Interviewer: A phenylalanine on one of the target's helices meets three different binder side chains at the outset. The target is an SRPBCC family protein from Nitrososphaerota, possibly a single domain of it, and the binder is a nanobody, numbered sequentially rather than by an antibody scheme.

Target: MSKTVLSHNKNGSFSGMVSQSITINVSVSTLWKEVGNFGGLSDWVLDVKKTEFLSKIKNDVGAARKIMFSDGSTVIEYAVGWKEKEYLSYIATSGLPLDGYHATLSITPKGKSCNLGWSSFLISQDSDKKKFEEFLTFMESFYSKSLETLKENLEKAT

Starting nanobody: EVQLVESGGGLVQPGGSLRLSCAASDYIFSRHIMGWYRQAPGKGREFVAAINLDGITKYADSVKGRFTISRDNSKNTVYLQMNSLRAEDTAVYYCAALGTLFHLDDYWGQGTQVTVSS

What surrounds that phenylalanine?

Designer: It is target F138, part of a hydrophobic patch with helical F135, M139 and F142, strand residues F69 and V75, and loop residue L96. Every structure and outcome here comes from prediction, not measurement.

Interviewer: The first change is H103F, in CDR3, where the histidine rests against target P97.

Designer: Computed binding goes up, making this the working design. The phenylalanine covers target G95 and L96 as well as P97, so a larger, less polar ring probably suits this loop.

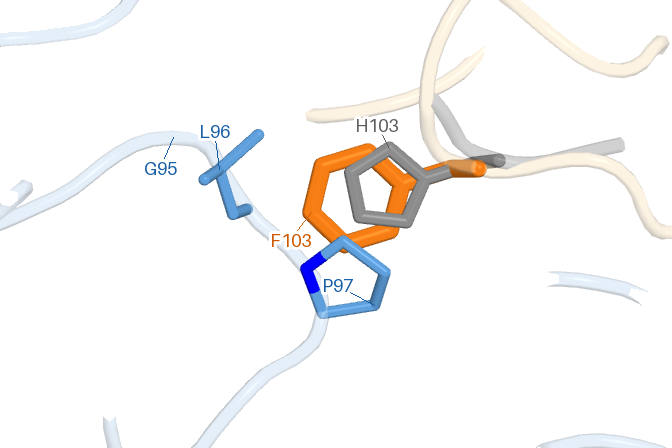
H103F beside target G95, L96 and P97, with the old side chain gray, the new one orange and target residues blue. Each close-up shows one of several predicted models, with close polar atoms joined by dashes; a bond that most other predictions lack is treated as absent in the text.

Interviewer: What about N52L in CDR2? The asparagine lies against target D71.

Designer: It is predicted to be harmful, so N52 stays. Leucine still touches D71, but cannot hydrogen bond through its side chain, which may matter beside a carboxylate.

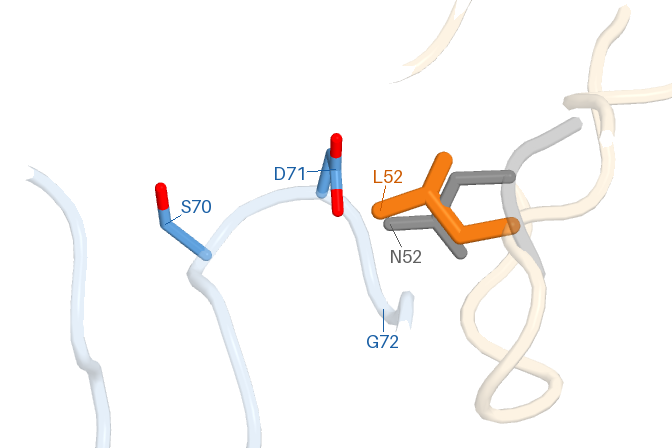
N52L near target S70, D71 and G72.

Interviewer: Take I33S+F103R. In CDR1, I33 grazes target D71, while F103 covers the G95 to P97 loop.

Designer: Computed binding drops sharply, and the model cannot place the nanobody reliably. A charge on that nonpolar loop is a plausible cause, though the serine may contribute.

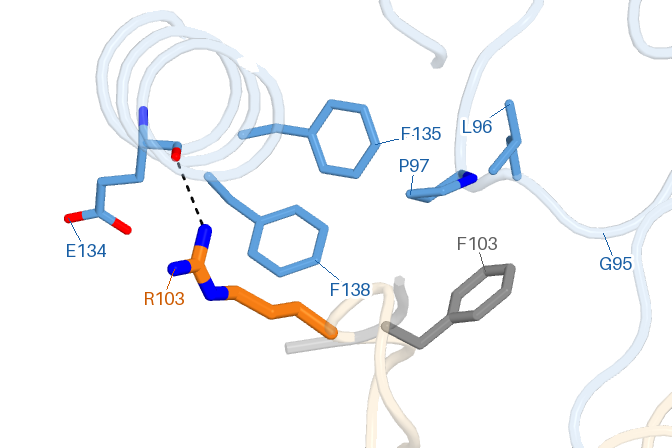
F103R with target G95, L96, P97, E134, F135 and F138.

Interviewer: And D54Y+F103S? D54, in CDR2, forms a salt bridge with target K49 and touches G72, while F103 lies on the same loop.

Designer: The pair is predicted to be very harmful, leaving no dependable structure. It removes both a charge pair and an aromatic contact, and their effects cannot be separated.

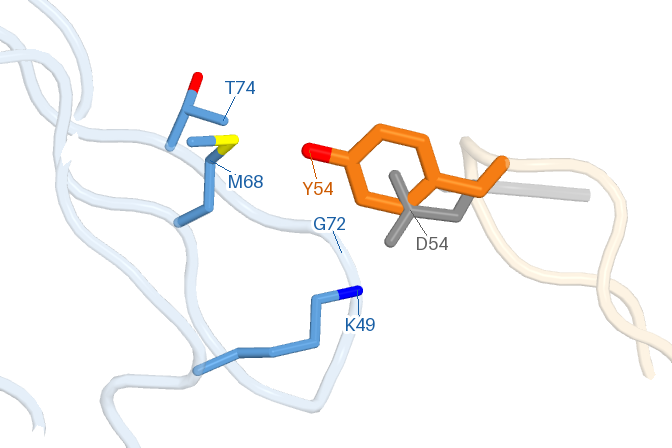
D54Y, laid onto the earlier design's pose, with target K49, M68, G72 and T74.

Interviewer: L101Y changes a CDR3 leucine that touches target F69 and F138 and hydrogen bonds to D71 through its backbone.

Designer: Computed binding goes down steeply, and the placement becomes uncertain. Tyrosine may be too long or too polar for the space between those rings.

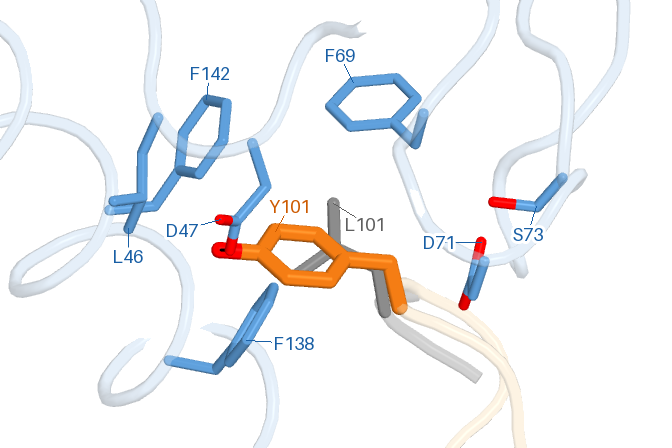
L101Y among target L46, D47, F69, D71, S73, F138 and F142.

Interviewer: How does L53F fare? This CDR2 leucine sits against target G72 and S73.

Designer: It is predicted to be very harmful, with no trustworthy complex. My inference is that a rigid ring fits poorly so close to the target backbone.

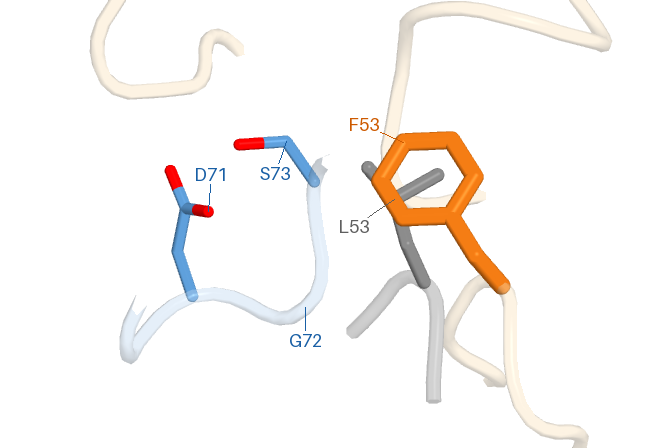
L53F beside target D71, G72 and S73.

Interviewer: Consider Y27G+F102P. Y27 in CDR1 brushes target Q125, and F102 in CDR3 contacts F69, V75, L96, F135, F138, M139 and F142.

Designer: Computed binding falls a long way, and no reliable arrangement emerges. I suspect F102P, since proline cannot fill the same space and restricts the backbone, but it is not tested alone.

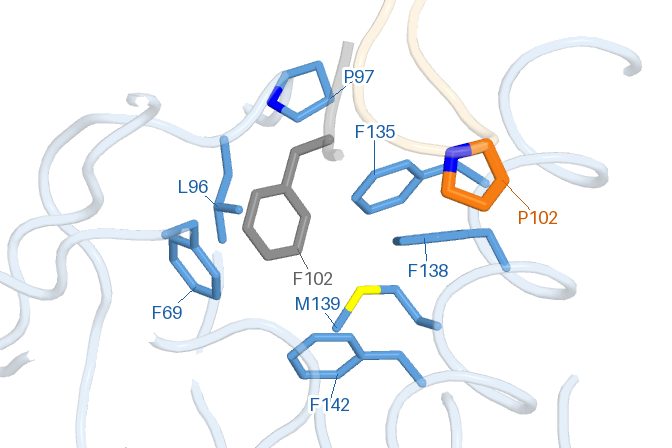
F102P, laid onto the earlier design's pose, with target F69, L96, P97, F135, F138, M139 and F142.

Interviewer: What happens with N52L+F103V, replacing the asparagine against target D71 and the ring on G95, L96 and P97?

Designer: Computed binding goes down. L52 still meets D71, while valine has no consistent target contact and seems too short. N52L is unfavorable alone, so valine's share is unclear.

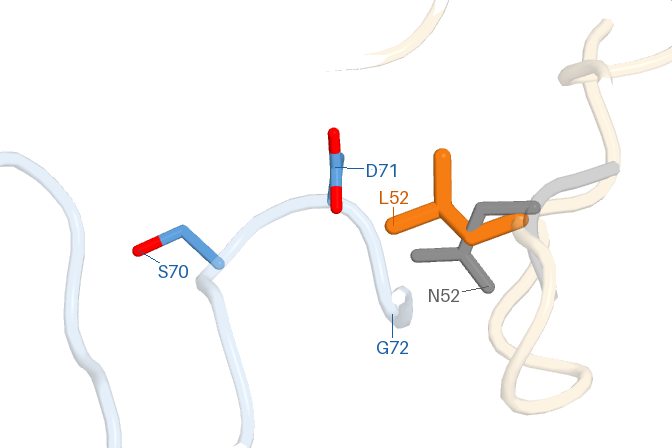
N52L with target S70, D71 and G72.

Interviewer: Now I33T+L101I. I33 skims target D71, and L101 lies against F69 and F138, with its backbone bond to D71.

Designer: This is predicted to be helpful, and both changes join H103F in the working design. T33 hardly touches D71 either. I101 keeps the leucine's contacts and adds target D47 and F142, so its branching may fit better, although threonine could share the credit.

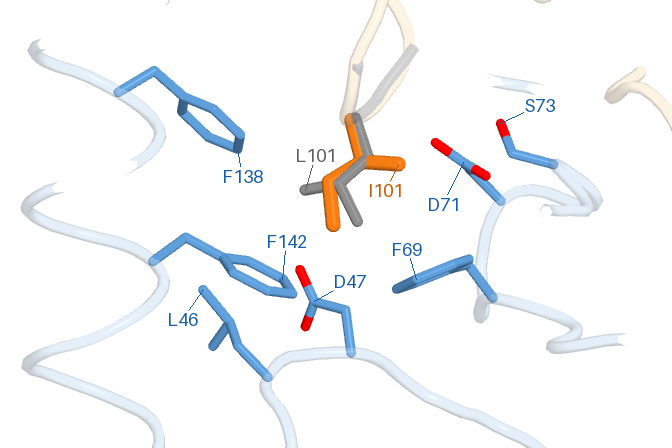
L101I among target L46, D47, F69, D71, S73, F138 and F142.

Interviewer: D54G+D105T replaces two aspartates. D54 pairs with target K49 and touches G72, and D105 in CDR3 pairs with K131.

Designer: It is predicted to be harmless, but with no gain it is not kept. G54 only brushes D71 and G72, and T105 makes no lasting contact. These salt bridges seem dispensable, perhaps because water competes for exposed charges.

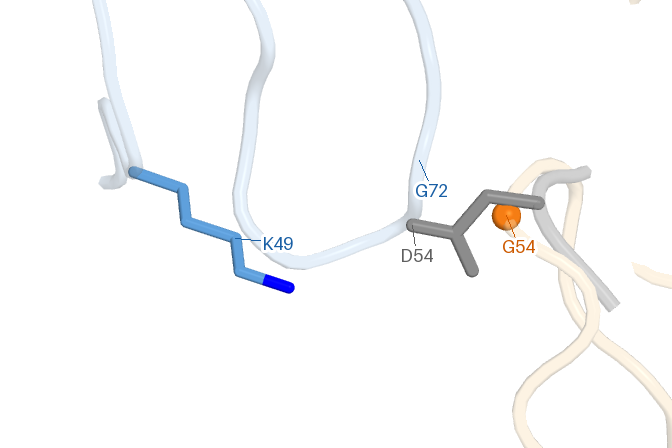
D54G near target K49 and G72.

Interviewer: What of G99K+I101L? G99 in CDR3 has no regular target contact, while I101 touches D47, F69, F138 and F142 and bonds to D71.

Designer: Computed binding goes up, and this becomes the working design. K99 has no regular contact either, and L101 gives up D47 and F142, so their contacts do not explain the gain. The binder may settle differently: Y27 now hydrogen bonds to target Q125 and L104 reaches F135, while N52, L53 and T100 lose contacts with D71.

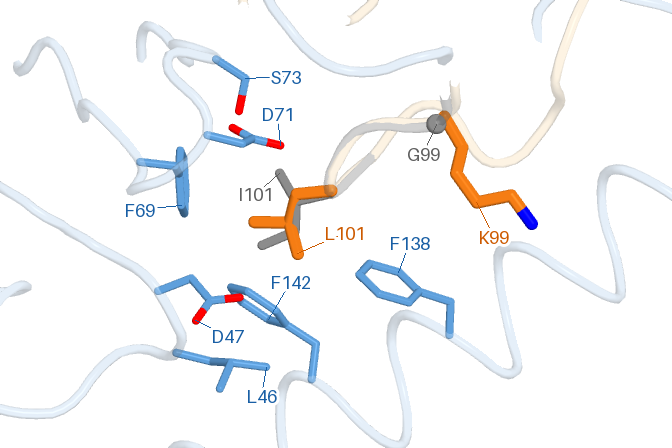
I101L and G99K, with target L46, D47, F69, D71, S73, F138 and F142.

Interviewer: Then L53M+D105Q, where L53 rests on target G72 and S73 and D105 pairs with K131?

Designer: That is predicted to be very harmful. Methionine keeps both contacts, glutamine only grazes K131, and binder D54 loses K49 and G72. Since losing both salt bridges was tolerated earlier, the contacts do not account for so large a drop.

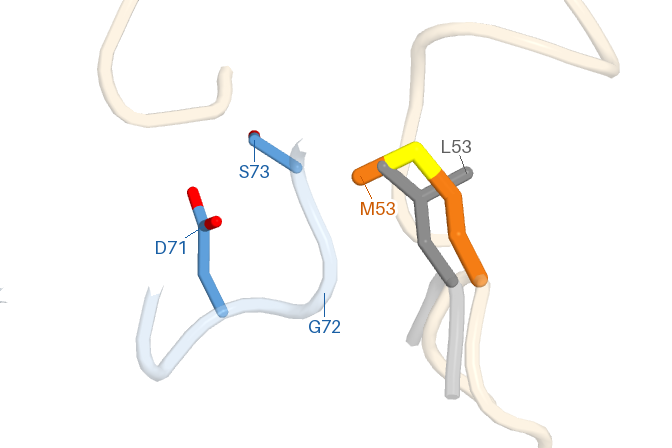
L53M beside target D71, G72 and S73.

Interviewer: How about L53N+L101I? L53 touches target G72 and S73, and L101 touches F69 and F138 and bonds to D71.

Designer: Computed binding rises, and the working design takes both. N53 hydrogen bonds to the backbone of target T74, as an amide can at a strand edge. I101 meets D47, F69 and F142 and keeps the D71 bond. In CDR1, I28 gains target P97 and Q125, and R31 gains G95, while D54 loses K49 and G72, and F103 loses G95. The benefit may come from this broader shift.

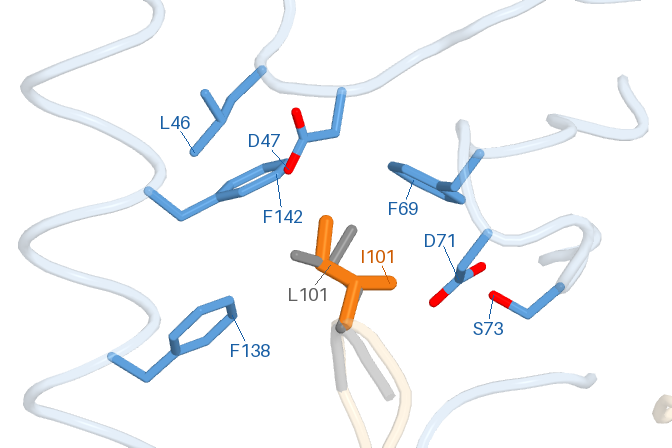
L101I with target L46, D47, F69, D71, S73, F138 and F142.

Interviewer: N53L+F103H restores two starting residues. N53 bonds to the target T74 backbone, and F103 lies on L96 and P97.

Designer: The pair is predicted to be harmful. L53 returns to G72 and S73, and H103 touches only P97. Binder D54 regains K49 and T100 regains D71, but the new I28 and R31 contacts vanish. That fits the earlier preference for F103, without isolating N53.

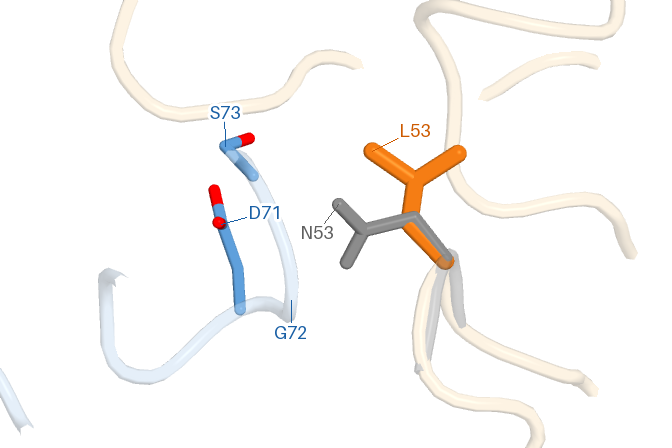
N53L, with the old binder laid onto the new pose, near target D71, G72 and S73.

Interviewer: Within CDR1, what does I28T+R31I do? I28 touches target P97 and Q125. R31 lies against G95 and hydrogen bonds to the backbones of L96 and L98.

Designer: Computed binding goes down a great deal. T28 just brushes Q125, and I31 keeps G95 without the hydrogen bonds. Binder F103 loses L96 and L104 loses F135, although T100 gains D71. The original pair probably secures this target loop together.

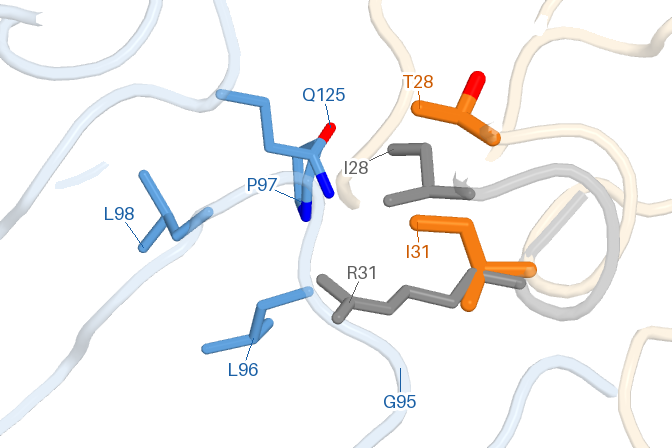
R31I and I28T with target G95, L96, P97, L98 and Q125.

Interviewer: And R31M+F102L? R31 has those same loop contacts, and F102 sits in the hydrophobic patch around target F138.

Designer: It is predicted to be very harmful, and the model finds no convincing placement. Methionine lacks arginine's hydrogen bond donors, and leucine is smaller than phenylalanine. Either could be responsible.

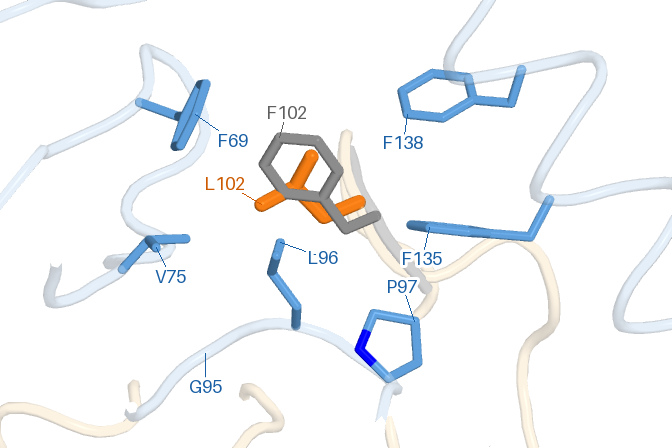
F102L among target F69, V75, G95, L96, P97, F135 and F138.

Interviewer: Which design is best overall?

Designer: The one carrying I33T+L53N+G99K+L101I+H103F. Its computed binding is far above the start's, and its interface is confidently modelled.

Final nanobody: EVQLVESGGGLVQPGGSLRLSCAASDYIFSRHTMGWYRQAPGKGREFVAAINNDGITKYADSVKGRFTISRDNSKNTVYLQMNSLRAEDTAVYYCAALKTIFFLDDYWGQGTQVTVSS

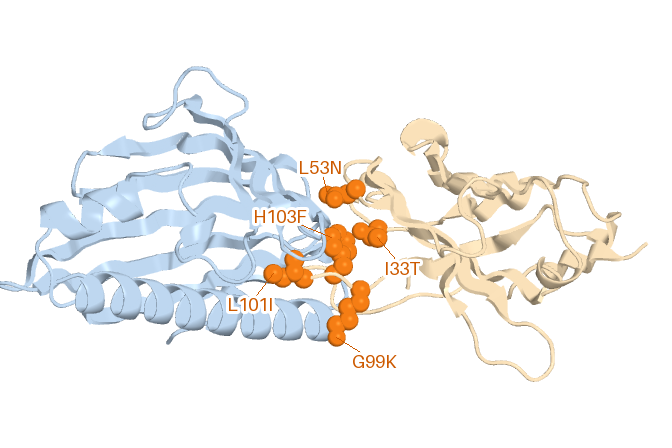
The whole final complex, with the target pale blue, the binder pale orange and side chains that differ from the start as orange spheres.

Interviewer: So what does this target want from a binder?

Designer: The predictions favor a hydrophobic CDR3 tip: F102 in the central patch, isoleucine or leucine at 101 with its backbone bonded to target D71, F103 on L96 and P97, and L104 against F135 and F138.

Around that core, they favor side chains that can hydrogen bond to the target backbone: R31 to L96 and L98, N52 to G72, N53 to T74, and Y27 to Q125, with I28 adding nonpolar contact on P97. Much of this evidence comes from paired changes, and the roles of T33 and K99 remain unexplained. Salt bridges seem secondary, since D54 ends up paired with target K66 instead, and D105 sits near the like-charged E134.

The predictions disfavor tyrosine at binder position 101, phenylalanine at 53 and leucine at 52. Less certainly, they argue against replacing R31, shrinking F102, or putting a small or charged residue at 103.